# Fitting a nanobody to the acidic and aromatic surface of a DUF7674 protein

This site posed a problem of mixed chemistry. On the target, a DUF7674 domain-containing protein from Rhodobacterales, glutamates lay among aromatic side chains on a mostly helical surface. A binder had to cover the rings without burying carboxylates that lacked polar partners. All structures and binding effects described here were computed, and none was measured.

Target sequence: MYRDFRSKFPELARAADTRHVKTWDSVEDDTAFSWFESLAGVINDQMEAERQGADLALVFSYFEEKLSESDEEVVNCIDVSFVENLFWRVKPKSAVNVWPKMPNSLQKLYLNFHGRPPIED

Starting nanobody (VHH): EVQLVESGGGLVQPGGSLRLSCAASGSISNIYKMAWYRQAPGKGRELVAGILGSGLTDYADSVKGRFTISRDNAKNTLYLQMNSLRPEDTAVYYCAFRILSSGGTYAYLYWGQGTLVTVSS

Structure prediction before any mutation:
């Protein structure tokens, strides 16, 4: 998942690397799990800036596909590292444009942890 | 097996202070993240503050400047110092530990039972 994602989304990967170095001091193979939290942070910043690219829908579709095809470790990483950290510090006004466009499988992971959509306050 | 026990909740007047503790027992290694969450009746679970294995801290905007998260690694204890308490801080507060597998490819989530904080005159 980690190397495959970087190949398909190189611009997002560079932004995630920059954020990850600030948080974890390095980007290495043994940081692949936590890297997806840094990716969620990049996406959250784009939501707040209202600069969501066409790639966001492709990113959600990528993770939807991986949830259906992949083993328990990959599913755990998507759930805990990526989805759990989506919408962190994103105002409901900004989240309302993104949440309805997320695949149902990703929405379910978010709701299972947070108990409410990010559009309610 | 990891067990988490919160303490320090109670009834306090607006403007008051409380210190929450979360003591962890059992074998603990590879801590990825420790955090405090809160849940008010009829509301979703809200992240209050987190501290990463790297030591980096982060806070919800609603508590920033009033709450301080800290840890004592020797005692495997997580703290939340809550100052300038407001009625809207009333909730059950939960500590959560995320612990990585030995390979760093899976995150286990452990929850405490919760401690009630009531802020009212």
């Amino acid at each position: 998942m980690y190397r495959d994602f970087r190949s398909k989304f190189p611009e997002l990967a560079r932004a995630a690397d920059t954020r990850h170095v600030k948080t974890w001091d390095s980007v290495e193979d043994d940081t692949a799990f936590s890297w997806f939290e840094s990716l969620a942070g990049v996406i959250n910043d784009q939501m707040e800036a209202e600069r969501q690219g066409a790639d966001l829908a492709l990113v959600f579709s990528y993770f939807e596909e991986k949830l259906s095809e992949s083993d328990e470790e990959v599913v755990n990483c998507i759930d805990v590292s990526f989805v759990e950290n989506l919408f962190w510090r994103v105002k409901p006004k900004s989240a309302v444009n993104v949440w309805p466009k997320m695949p149902n499988s990703l929405q379910k992971l978010y709701l299972n942890f947070h108990g409410r959509p990010p559009i309610e306050d | 097996e990891v067990q988490l026990v919160e303490s320090g909740g109670g009834l306090v007047q607006p403007g008051g202070s409380l210190r929450l503790s979360c003591a962890a027992s059992g074998s603990i290694s590879n801590i990825y993240k420790m955090a405090w969450y809160r849940q008010a009746p009829g509301k979703g679970r809200e992240l209050v503050a987190g501290i990463l294995g790297s030591g980096l801290t982060d806070y919800a905007d609603s508590v920033k400047g009033r709450f301080t998260i800290s840890r004592d690694n020797a005692k495997n204890t997580l703290y939340l110092q809550m100052n300038s308490l407001r009625p809207e801080d009333t909730a059950v507060y939960y500590c959560a530990f995320r612990i990585l597998s030995s390979g760093g490819t899976y995150a286990y989530l452990y929850w405490g039972q919760g401690t009630l904080v009531t802020v009212s005159s």

Residues are numbered sequentially along each chain, without an antibody numbering scheme. Every swap was made in the binder, and each round was compared with the baseline, the best design up to that point.

## CDR2 and CDR3 across the site

Round 1 combined L56→V + T105→R, in CDR2 and CDR3 respectively, and was predicted to bind better. T105 had hydrogen-bonded to target E73, whereas the longer, positive arginine lay against that glutamate and formed a salt bridge. Position 56 traded contact with target T23 for R89, and framework R45 lost its hydrogen bonds to the target backbone at F113 and H114. Charge pairing plausibly helped, though neither swap was tested alone. Both entered the baseline.

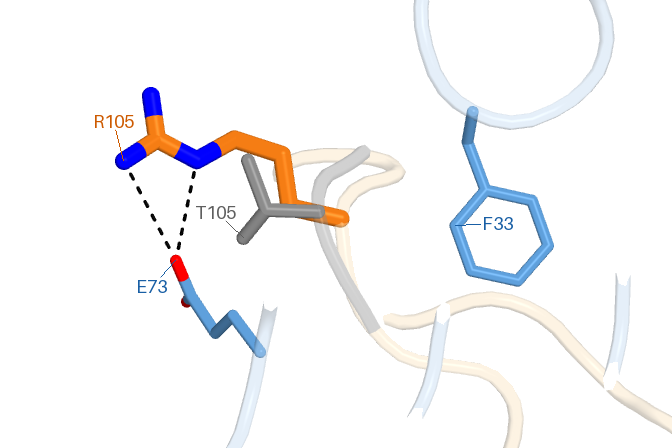
T105→R is shown beside target F33 and E73, with the old side chain gray, the new one orange and target residues blue. Only one of the repeated predictions is pictured each time, with dashes for its possible hydrogen bonds; only those that persist from model to model count as bonds in the text.

Round 2, R98→Y + L109→I in CDR3, also improved predicted binding. R98 had touched target V80 and formed a salt bridge with E84; tyrosine rested against both and hydrogen-bonded to E84. I109 reached V80, where leucine had found no lasting partner. Binder R45 regained its backbone bonds, although binder K33 lost its bond to target N85 and binder S54 slipped off target W24. The pair seemed to suit a patch with nonpolar and acidic parts, and both swaps were kept.

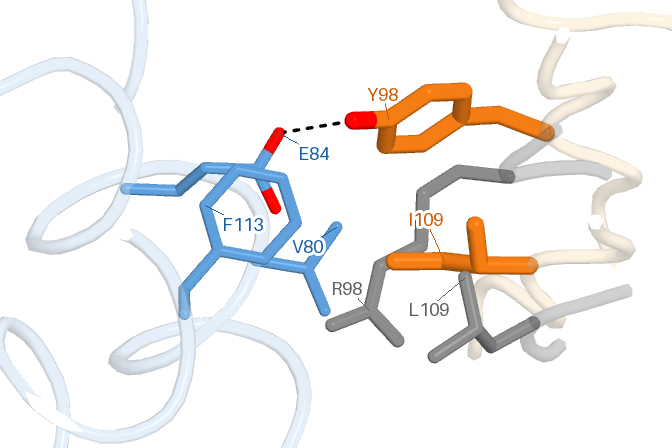
R98→Y + L109→I are shown with target V80, E84 and F113.

## Around target W24, F33 and E37

With Y32→L + L52→E, in CDR1 and CDR2, round 3 was predicted to bind far worse. Y32 had covered target W24, F33 and S34 while hydrogen-bonding to E37, and L52 had leaned on W24. The variant could not be placed reliably, so its contacts were unknown. Removing the ring and hydroxyl, or bringing an acid near E37, could each have been costly. The baseline stayed.

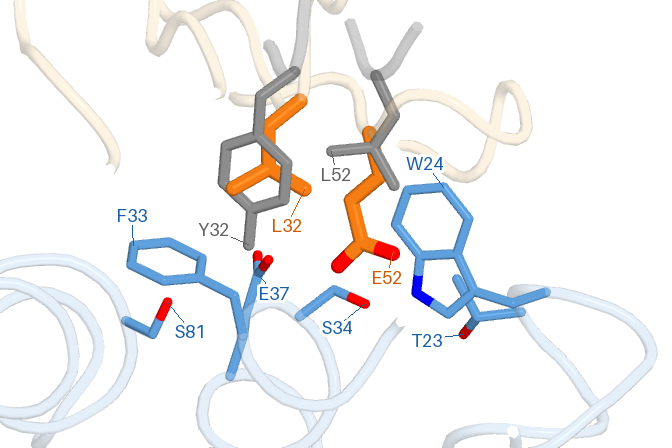
Y32→L + L52→E are shown with target residues including W24, F33, S34 and E37.

Round 4 made three CDR2 swaps, L52→K + S54→T + D58→Y, and the result was predicted to bind better. Lysine preserved leucine's contact with target W24, reached T23 and formed a salt bridge with E37, a natural use of its hydrocarbon stem and charged tip. Where serine had only grazed T23, threonine bonded to its backbone and met W24.

Y58 merely brushed target W88, giving up aspartate's hydrogen bond there and its salt bridge to target R89. Binder Y59 also lost its backbone bond to R89, while binder K33 gained polar links to target E84 and N85. The gains apparently outweighed the losses, and all three swaps were carried forward.

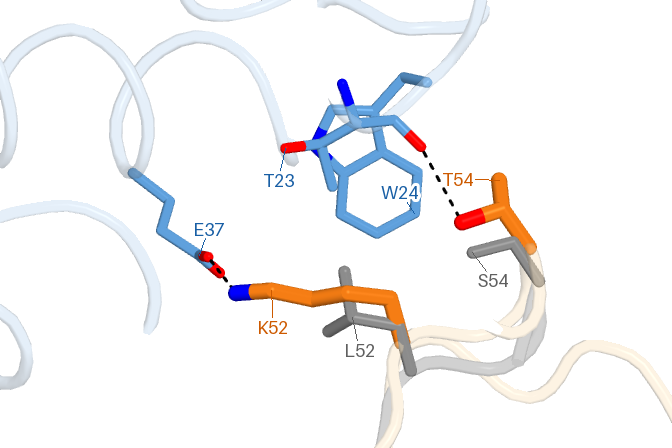
L52→K + S54→T are shown with target T23, W24 and E37.

Round 5 put G104→E + A107→Y into CDR3, and predicted binding became far worse. Glycine had skimmed target F33, and glutamate did little more around D30, T31 and F33. Y107 retained alanine's F33 contact and backbone bond to target N76, added V80 and S81, and bonded to the backbone of F33 and S34. However, binder Y32 lost F33 and binder K33 lost target N85. The large ring may have crowded its neighbours, or D30 may have repelled the new acid. Neither swap was kept.

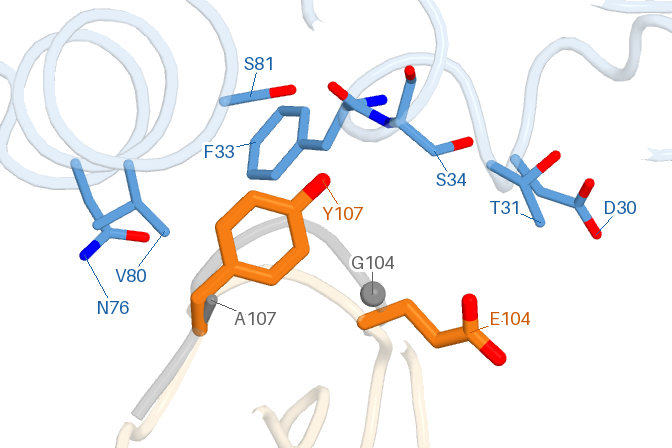
G104→E + A107→Y are shown with target residues including D30, F33, N76 and V80.

Round 6 tried K52→Y + T54→S in CDR2 and was predicted to bind about as well as the baseline. Tyrosine still covered target T23 and W24, replacing the E37 salt bridge with a hydrogen bond, while serine kept only a faint touch on T23. This suggested that a neutral donor could stand in for the charge at position 52. The baseline was unchanged.

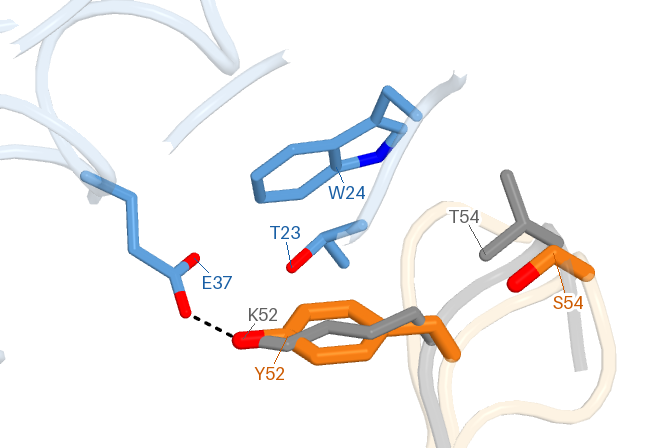
K52→Y + T54→S are shown with target T23, W24 and E37.

## Along the target from E72 to N85

The CDR3 pair Y98→I + Y106→H in round 7 was predicted to bind far worse and was dropped. Isoleucine retained none of tyrosine's steady contact with target V80 and E84. Y106 had spread over target E72, E73 and N76, whereas the smaller histidine held only N76, albeit with a hydrogen bond. Binder K33 also lost its bridge to E84. Reduced coverage at either position could have been responsible.

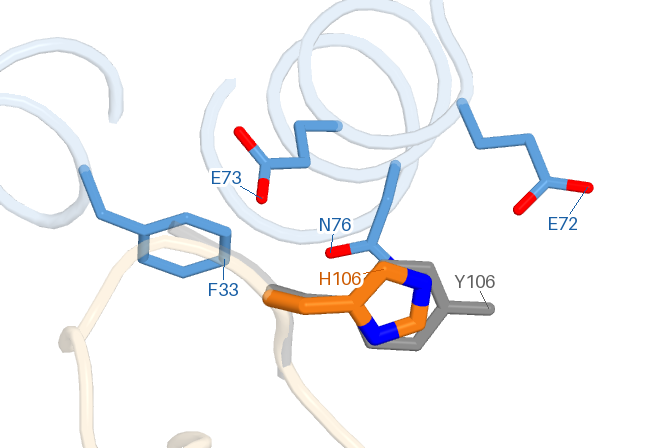
Y106→H is shown with target F33, E72, E73 and N76.

Round 8 joined Y59→N + Y98→F + Y106→G, spanning CDR2 and CDR3, and it too was predicted to bind far worse. Phenylalanine stayed on target V80 but, lacking the hydroxyl, lost E84. Glycine left the surface under Y106 largely uncovered, and binder K33 lost its bridge to target E37. Position 59 went from glancing contact to a backbone bond with target R89, which evidently did not compensate. The baseline stood.

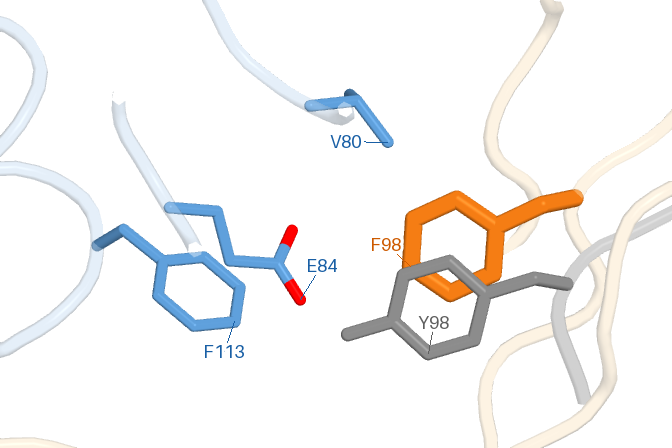
Y98→F is shown with target V80, E84 and F113.

In round 9, K33→T + G53→I + Y106→R changed each CDR and gave a design predicted to bind worse. Lysine had linked target E37, E84 and N85, none of which the short, neutral threonine engaged. Position 53 remained marginal against target W24. R106 paired with target E72 and kept N76 but lost E73, and binder Y32 lost much of its hold. The disruption in CDR1 was a plausible cause, and the swaps were discarded.

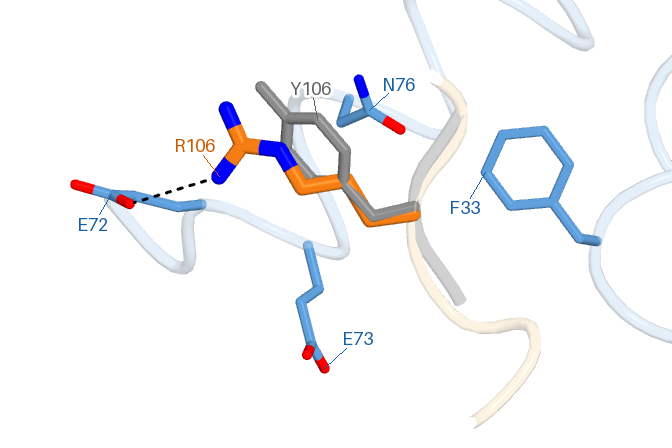
Y106→R is shown with target F33, E72, E73 and N76.

Round 10, K33→T + I109→Y in CDR1 and CDR3, was predicted to bind far worse. Threonine made no lasting contact, while Y109 sat against target V80 as isoleucine had. Binder R45 lost target F113, and binder K52 lost target T23. Suspicion again fell on the missing lysine, though added bulk at 109 might have contributed. Neither swap advanced.

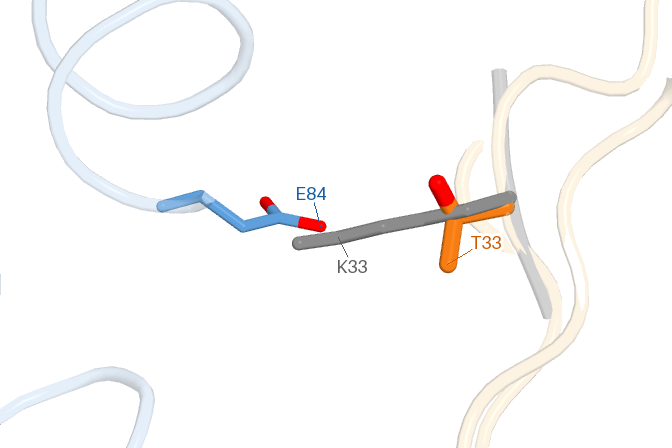
K33→T is shown near target E84, with the old binder laid onto the new pose.

Predicted binding was worse in round 11, which introduced V56→N + Y98→R in CDR2 and CDR3. In this baseline V56 touched target T23, and so did asparagine. Arginine recovered its salt bridge to target E84, but binder K33 lost its own, and neither position 98 nor I109 held target V80. Together with round 2, this suggested that a ring with a hydroxyl suited the spot better than another positive charge. The baseline was retained.

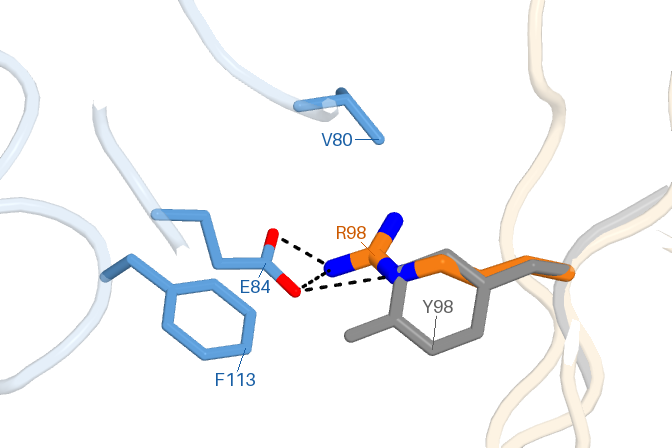
Y98→R is shown with target V80, E84 and F113.

## Target F33 and the T23 edge

Round 12 placed L100→V + Y106→Q in CDR3 and was predicted to bind far worse. The shorter valine lost leucine's contact with target F33, and glutamine kept target E73 and N76 but not E72. Reach at 100, a broad ring at 106, or both seemed to matter, so the pair was set aside.

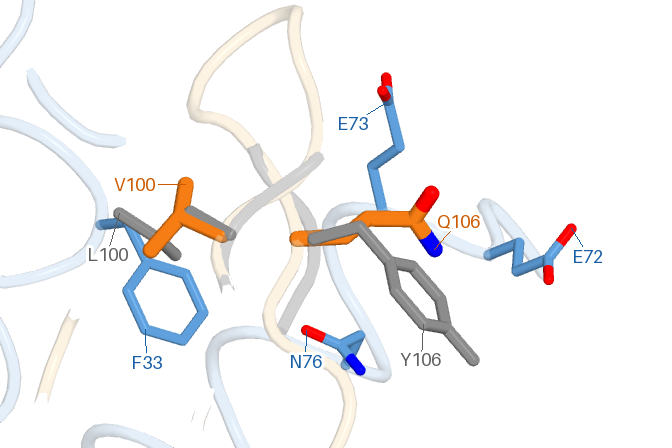
L100→V + Y106→Q are shown with target F33, E72, E73 and N76.

Round 13, T54→S + G103→S in CDR2 and CDR3, left predicted binding essentially unchanged. This time S54 matched threonine, bonding to the target T23 backbone and touching W24. Position 103, previously without a steady partner, just grazed target E73. These small swaps appeared tolerated but were not adopted.

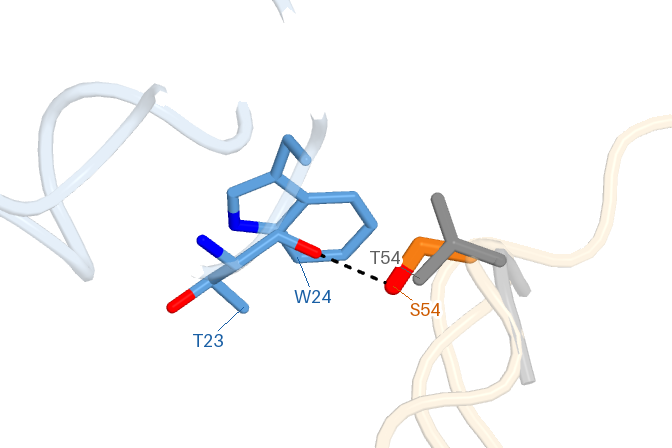
T54→S is shown with target T23 and W24.

Round 14 paired T54→S + L100→R in the same loops and was predicted to bind worse. Serine kept the bond to target T23 but lost W24, and arginine only skirted target F33 and S34, where leucine had rested on F33. Because T54→S had appeared in two neutral rounds, the charged replacement at 100 was the likelier cause. The baseline held.

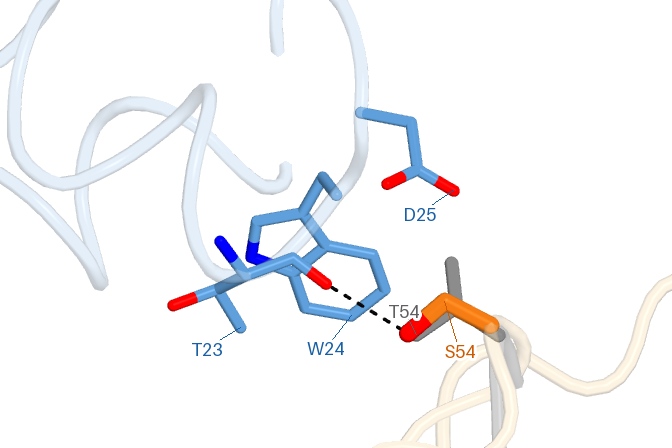
T54→S is shown with target T23, W24 and D25.

With Y98→F + A107→M in CDR3, round 15 was predicted to bind far worse. Phenylalanine touched target E84 without a hydrogen bond and lost V80. Methionine kept alanine's contacts and reached V80, but binder K33 lost its links to target E37 and N85. The missing hydroxyl or crowding at 107 could have explained this, and neither swap was kept.

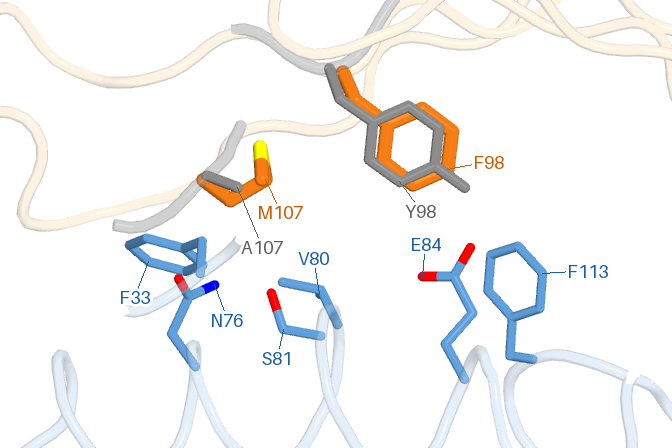
Y98→F + A107→M are shown with target residues including F33, N76, V80 and E84.

## The whole interface

The best design was the baseline set in round 4, carrying L52→K + S54→T + L56→V + D58→Y + R98→Y + T105→R + L109→I. It was predicted to bind far better than the start, and its interface was modelled with confidence.

Final sequence: EVQLVESGGGLVQPGGSLRLSCAASGSISNIYKMAWYRQAPGKGRELVAGIKGTGVTYYADSVKGRFTISRDNAKNTLYLQMNSLRPEDTAVYYCAFYILSSGGRYAYIYWGQGTLVTVSS

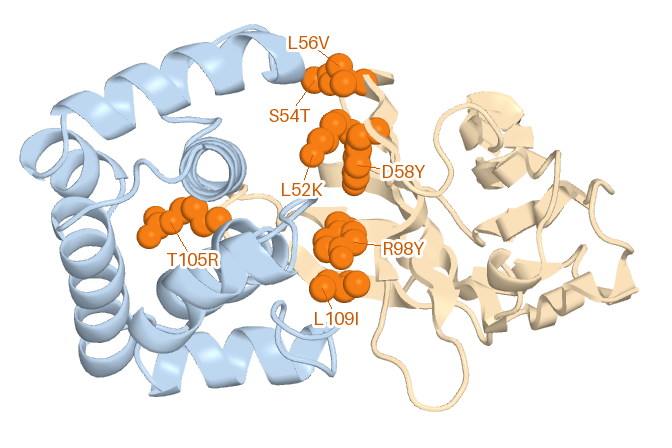
The final complex is shown with the target pale blue, the binder pale orange and side chains that differ from the start as orange spheres.

Because swaps always came in groups, the preferences at individual positions remained inferences. The predictions favored polar partners for the target's glutamates: binder K33 between E37 and E84, and a long hydrogen-bond donor, lysine or tyrosine, at 52. They favored tyrosines at binder 32, 98 and 106, covering the target around F33, V80 and N76 respectively, with the first two also bonding to glutamates.

Aliphatic binder L100 and I109 suited target F33 and V80, while position 107 fared best as alanine and 54 accepted threonine or serine. Binder R105 stayed against target E73, though its salt bridge was absent from the final model. Framework Y37, R45 and W111 met target F113, and framework L47 and D61 met target W88 and R89, but none of these was varied.

The predictions disfavored designs that added acids at binder 52 or 104, enlarged 107, shortened or charged 100, or removed K33 or the central tyrosines. Extra contacts brought no predicted benefit when the network around target F33, E37 and N85 gave way to accommodate them.